# Reviewing an antibody Fv against an archaeal dephospho-CoA kinase

A lone tyrosine stands out in this binding site, on a strand among aliphatic side chains and many acidic ones. It belongs to an archaeal GTP-dependent dephospho-CoA kinase, of which the sequence here may be one domain. Every structure and outcome described comes from a computational prediction, not from measurement.

Target: MISVGDVVTARLLEAGRQPDVAAIDGRTEREPIDDEIDAILDGLTGRRVRVENESATLSESLLTAIRDGVHGETDDPVTISVDGEEDLAALPAIVLAETGSSVVYGQPGEGMVHVAVDDAVTATARDLLARFDGDTDAALAILDADGPD

Starting Fv: VH: DVQLQESGPSLVKPSQTLSLTCSVTGDSLKVLGLSWIRKFPGNRLEYMGFVFILGEASYNPSLKSRISITRDTSKNQYYLDLNSVTTEDTATYYCANSKFDYWGQGTLVTVSA VL: DIVLTQSPATLSVTPGNSVSLSCRASQSVSSYLHWYQQKSHESPRLLIKYASTLMSGIPSRFSGSGSGTDFTLSINSVETEDFGMYFCQQINDSPITFGGGTKLEIK

Numbering is sequential along each chain rather than by an antibody scheme. The prefixes H: and L: mark the binder's heavy and light chains, and unprefixed residues belong to the target.

At the start, H:Phe52 rests against that tyrosine, Tyr105, along with Val113 and Val115. H:Ile53 and H:Leu54 meet hydrophobic helical residues, H:Lys99 pairs with Glu85 and Asp87, and CDR-L3 forms backbone hydrogen bonds with Gly109. This design is the first lead, and each trial is built on and compared with the current lead.

## Trial 1: H:L32N/L:S94D

H:L32N/L:S94D is predicted to bind worse than the starting design. In CDR-H1, H:Leu32 lies against Asp87 and Leu88, and asparagine trades that packing for a hydrogen bond to Asp87. In CDR-L3, L:Ser94 has a backbone hydrogen bond with Gly109, whereas aspartate only grazes Gly109, Glu110 and Gly111. Lost hydrophobic cover and a new negative charge near Glu110 are both plausible costs.

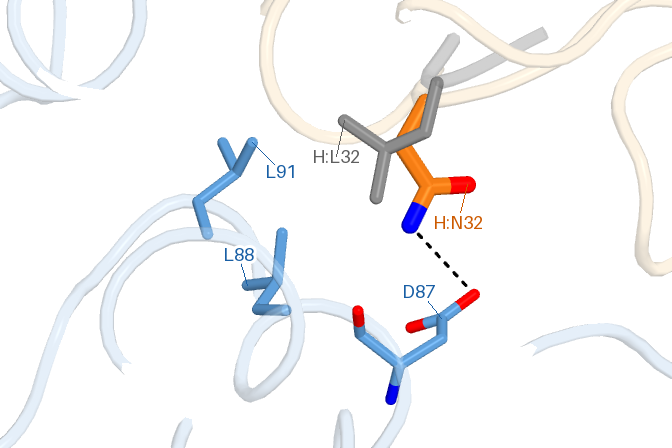
H:L32N beside Asp87, Leu88 and Leu91, with the old side chain in gray, the new one in orange and target residues in blue. Each close-up shows one of several predicted models, with close polar atoms joined by dashes; some don't hold up in repeat predictions, and the text doesn't count them.

## Trial 2: H:L32S/H:S58Y

With H:L32S/H:S58Y, predicted binding is sharply reduced. The model finds no reliable placement for the variant, so there are no new contacts to read. Serine removes the leucine that covers Asp87 and Leu88, while tyrosine puts a large ring where H:Ser58, in CDR-H2, hydrogen-bonds to Glu110. Either could be responsible.

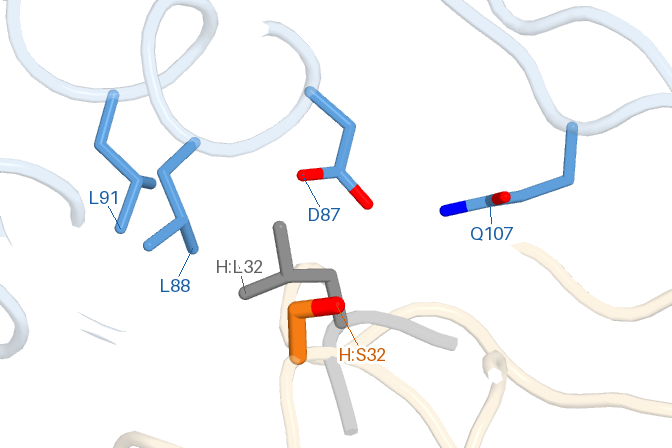
H:L32S shown with Asp87, Leu88, Leu91 and Gln107.

## Trial 3: H:E56Q

H:E56Q is predicted to be advantageous and becomes the current lead. This CDR-H2 residue sits against Val113 both before and after. Elsewhere, H:Leu32 extends its packing to Leu91, and H:Ser98 gains a backbone hydrogen bond to Gln107. Glutamine keeps the shape and polarity of glutamate without the charge, which probably suits a spot beside a valine on an acidic target.

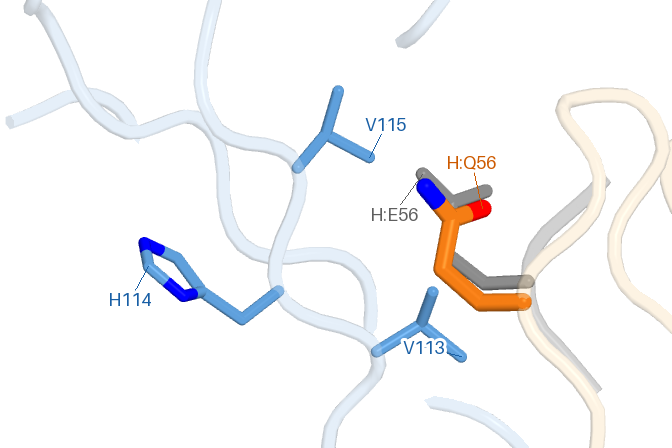
H:E56Q next to Val113, His114 and Val115.

## Trial 4: H:L54K/H:K99R

H:L54K/H:K99R comes out far behind in the prediction, and the complex has no dependable arrangement. In the current lead, H:Leu54 of CDR-H2 nestles against Ile94 and Thr124, where a lysine's charge would probably be costly to bury. In CDR-H3, arginine retains the charge that H:Lys99 offers Glu85 and Asp87, but with a broader head group. The lysine at H:54 is the likelier cause on chemical grounds, though neither substitution is tested alone.

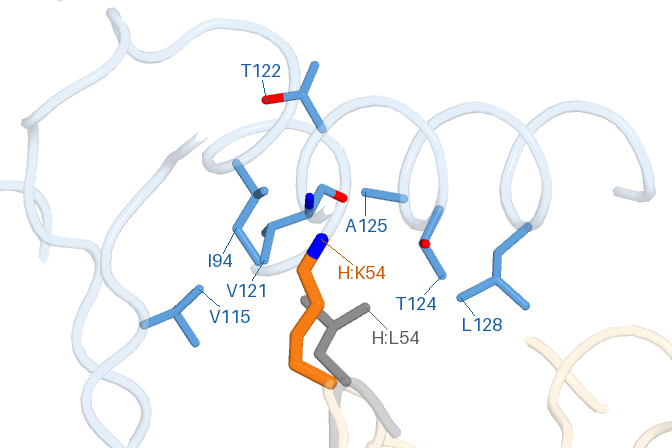
H:L54K, laid onto the earlier design's pose, among Ile94, Val115, Val121, Thr124 and Leu128.

## Trial 5: H:Q56I

The prediction finds H:Q56I damaging. Isoleucine keeps glutamine's contact with Val113 and adds Val115, and H:Phe50 also reaches Val113. The extra packing does not explain the decline. Since glutamine is preferred to both glutamate and isoleucine, the position appears to suit a side chain that is polar but uncharged.

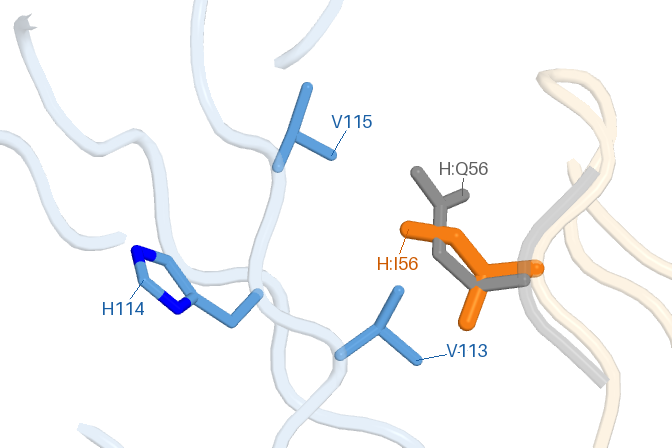
H:Q56I alongside Val113, His114 and Val115.

## Trial 6: H:S58N/H:S98F

The H:S58N/H:S98F variant is predicted to bind worse. Asparagine loses the hydrogen bond from H:Ser58 to Glu110, merely brushing that residue and Met112. In CDR-H3, phenylalanine gives up the hydrogen bonding of H:Ser98 with Gln107 and leans on Asp87 and Tyr105 instead. The binder shifts on the target, perhaps to accommodate the ring, and new light-chain contacts with Val7 and Ile37 do not make up the difference.

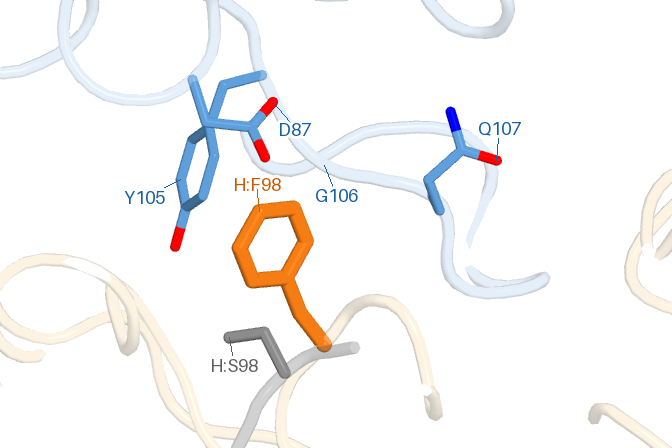
H:S98F with Asp87, Tyr105, Gly106 and Gln107.

## Trial 7: H:S58R/L:Y32N

Predicted binding is reduced by H:S58R/L:Y32N. Arginine might seem a natural partner for Glu110, but it forms no salt bridge. It lies along Glu110 and bonds to the Met112 backbone, in place of serine's hydrogen bond to the glutamate. In CDR-L1, L:Tyr32 touches Val7, while asparagine finds no lasting partner. The heavy chain also loses contacts with Leu91, Val115 and Gln107, so the cost may be spread across the interface.

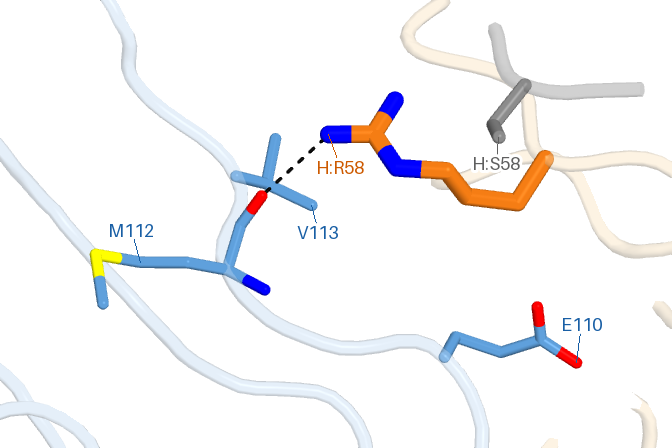
H:S58R near Glu110, Met112 and Val113.

## Trial 8: L:I91T

L:I91T is predicted to be tolerated, with essentially no change, and is not carried forward. Like isoleucine, threonine at this CDR-L3 position rests on Pro108 and makes a backbone hydrogen bond with Gly109. Elsewhere, L:Asn92 gains a hydrogen bond to Arg11 and H:Lys99 loses its salt bridge with Glu85. Both side chains are beta-branched and the Gly109 bond uses only main-chain atoms, which may be why the exchange matters so little.

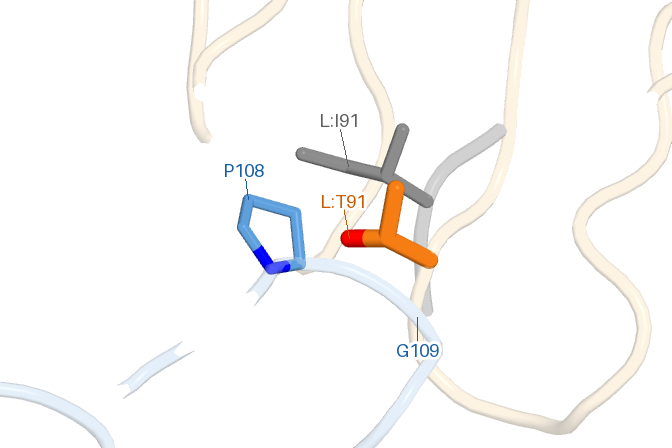
L:I91T against Pro108 and Gly109.

## Trial 9: H:S98L

On its own, H:S98L is predicted to be severely damaging. Serine hydrogen-bonds with Gln107 through both backbone and side chain, whereas leucine makes only glancing contact with Gln107 and Tyr105. Packing of H:Leu32 on Leu91 and of H:Tyr47 on Glu110 disappears too. The likely reading is that a small polar residue fits beside Gln107, while a bulkier one disturbs its neighbours.

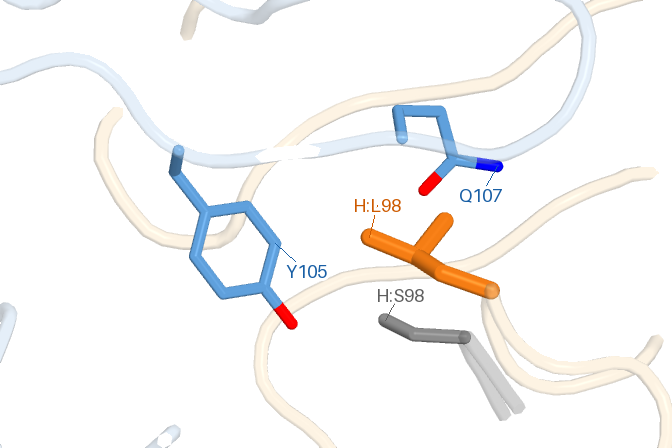
H:S98L beside Tyr105 and Gln107.

## Trial 10: H:I53P/L:Y32F

H:I53P/L:Y32F falls behind the current lead in the prediction. In CDR-H2, H:Ile53 contacts Leu128, while proline meets Tyr105 instead. Phenylalanine at L:32 preserves the tyrosine's contact with Val7. Heavy-chain contacts with Leu91, Val115 and Gln107 are lost. Proline's constrained backbone may reshape the loop, although a role for the missing tyrosine hydroxyl cannot be excluded.

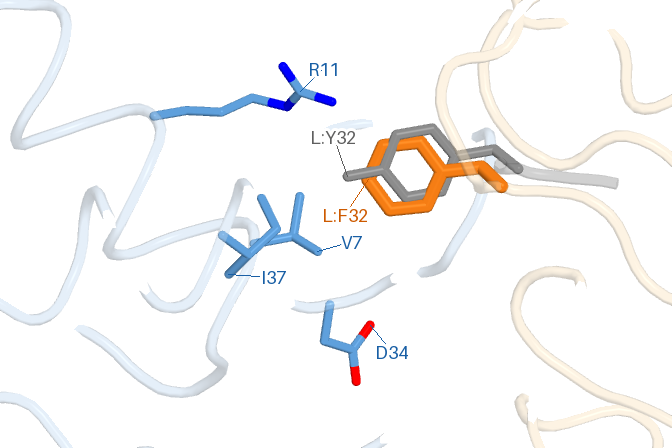
L:Y32F with Val7, Arg11, Asp34 and Ile37.

## Trial 11: L:N92L/L:I96V

Predicted binding is improved by L:N92L/L:I96V, and these CDR-L3 substitutions join H:E56Q in the current lead. L:Asn92 has no consistent partner, but leucine settles against Val7 and Ile37. Valine at L:96 keeps isoleucine's contact with Gly109. CDR-L1 also engages more closely, with L:Ser30 and L:Ser31 hydrogen-bonding to Asp35 and L:Tyr32 reaching Ile37. Covering the hydrophobic Val7 and Ile37 patch is a plausible source of the gain, but the two substitutions are only seen together.

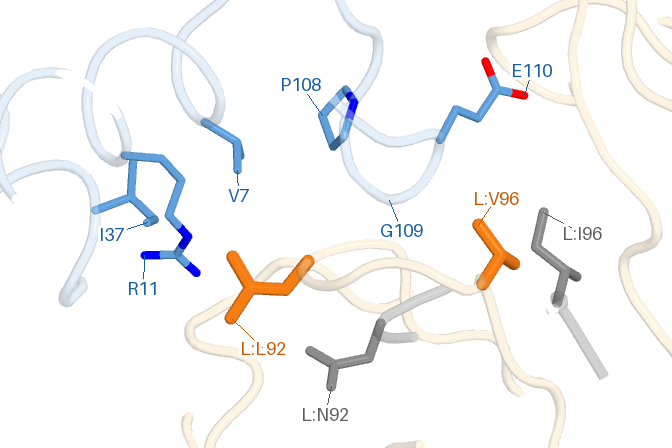
L:N92L and L:I96V with Val7, Arg11, Ile37, Pro108, Gly109 and Glu110.

## Trial 12: H:L32G/H:K99I

The H:L32G/H:K99I variant is predicted to bind much worse. H:Leu32 spans Asp87, Leu88 and Leu91, and glycine leaves just a faint contact with Leu88. H:Lys99 forms salt bridges with Glu85 and Asp87, while isoleucine scarcely reaches Glu85 and Gln107. Hydrophobic packing and charge pairing thus vanish from the same region. That probably accounts for the large drop, though their shares are unknown.

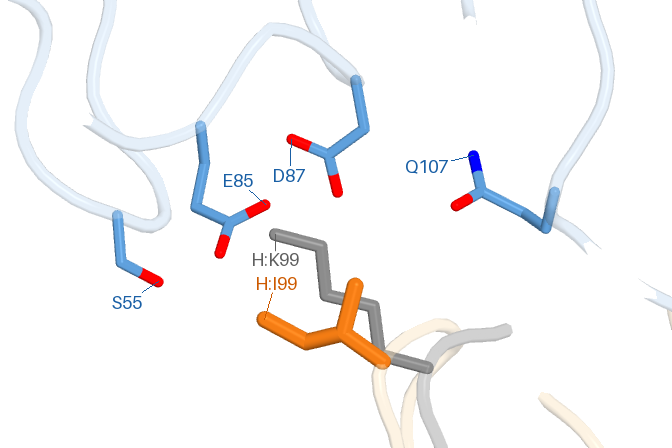
H:K99I among Ser55, Glu85, Asp87 and Gln107.

## Trial 13: H:S98R

H:S98R comes out behind in the prediction. In the current lead, serine packs against Gln107. Arginine instead forms salt bridges with Asp87 and Glu110, but H:Phe52 loses its hold on Val113 and Val115. Here too, a larger side chain seems to unsettle neighbouring contacts. The charge pairing may offset part of the cost, which would explain why arginine fares less badly than leucine.

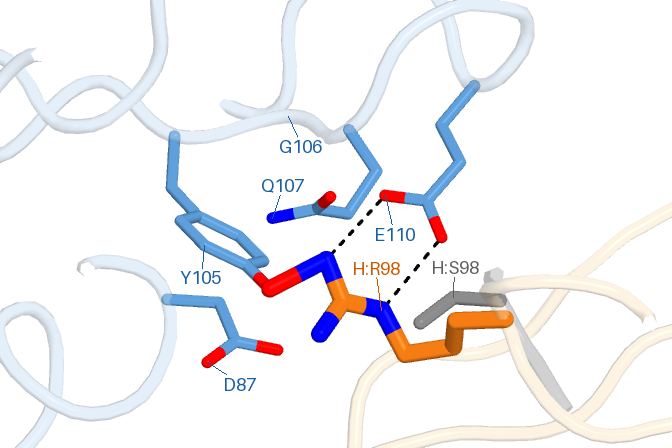
H:S98R with Asp87, Tyr105, Gly106, Gln107 and Glu110.

## Trial 14: H:F50I/H:I53L

H:F50I/H:I53L comes out ahead in the prediction, and both CDR-H2 substitutions enter the current lead. H:Phe50 lies on Glu110 and Val113, and isoleucine lies on Gln107 and Glu110. At H:53, leucine exchanges isoleucine's contact with Leu128 for Leu88 and Leu91. Between them, H:Phe52 gains Gly106, Gln107 and Glu110 while releasing Val115. A smaller residue at H:50 may leave that ring more room as the leucine fits against the helix, but neither effect is isolated.

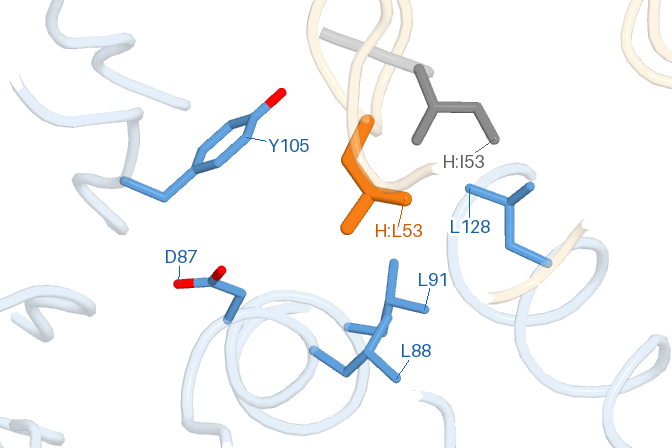
H:I53L among Asp87, Leu88, Leu91, Tyr105 and Leu128.

## Trial 15: H:L53A/L:Y50N

H:L53A/L:Y50N is predicted to be damaging and is not kept. Alanine loses leucine's packing on Leu88 and Leu91 and only skims Leu128. Next door, H:Leu54 loses its contact with Ile94 and its backbone hydrogen bond to Tyr105. In CDR-L2, L:Tyr50 is only marginally in touch with Arg27 and Pro108, as asparagine is with Arg27. The contacts therefore suggest that the shortened H:53 side chain is the larger cost.

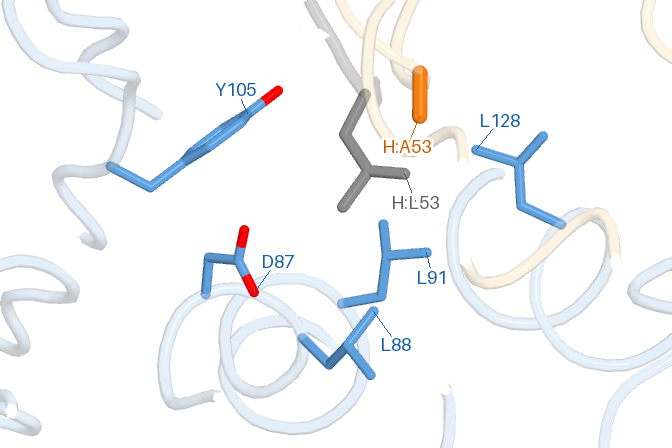
H:L53A shown with Asp87, Leu88, Leu91, Tyr105 and Leu128.

## The resulting design

The best design is the one from trial 14, carrying H:F50I/H:I53L/H:E56Q/L:N92L/L:I96V. It is predicted to bind far better than the starting Fv, and its interface is modelled with confidence.

Final Fv: VH: DVQLQESGPSLVKPSQTLSLTCSVTGDSLKVLGLSWIRKFPGNRLEYMGIVFLLGQASYNPSLKSRISITRDTSKNQYYLDLNSVTTEDTATYYCANSKFDYWGQGTLVTVSA VL: DIVLTQSPATLSVTPGNSVSLSCRASQSVSSYLHWYQQKSHESPRLLIKYASTLMSGIPSRFSGSGSGTDFTLSINSVETEDFGMYFCQQILDSPVTFGGGTKLEIK

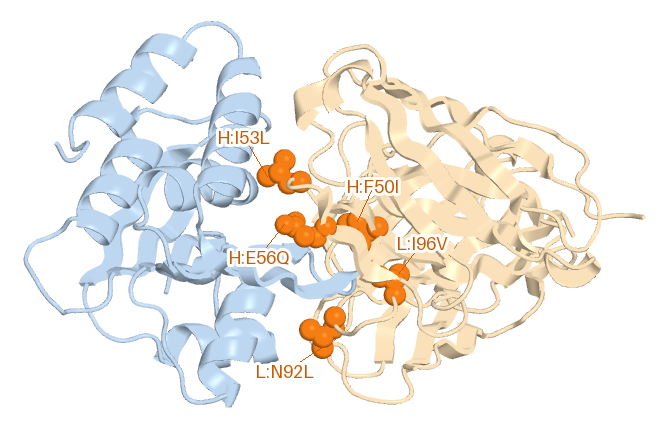
The whole final complex, with the target in pale blue, the binder in pale orange and side chains that differ from the start as orange spheres.

## What this target wants from a binder

The predictions favor hydrophobic cover on two patches. On the heavy-chain side, leucines at H:32, H:53 and H:54 together cover Leu88, Leu91 and Ile94. The ring of H:Phe52, never substituted here, stretches from Tyr105 to Val113, with H:Ile50 nearby on Gln107 and Glu110. On the light-chain side, L:Leu92 and L:Tyr32 cover Val7 and Ile37. The backbone of L:91 bonds with Gly109, with either isoleucine or threonine as its side chain.

At the polar positions, the predictions favor a good fit over added bulk. The clearest evidence, from single substitutions, supports neutral, polar glutamine at H:56, which in the final design hydrogen-bonds to Tyr105, and small serine at H:98 beside Gln107. Keeping H:Lys99 paired with Asp87 and H:Ser58 bonded to Glu110 also looks favorable, although those positions change only in paired substitutions.

The same predictions argue against glutamate or isoleucine at H:56 and against large residues at H:98, even one that adds salt bridges. Less conclusively, they discourage shrinking the heavy-chain leucines or making them polar, enlarging H:58, and placing proline at H:53 or an acidic residue at L:94.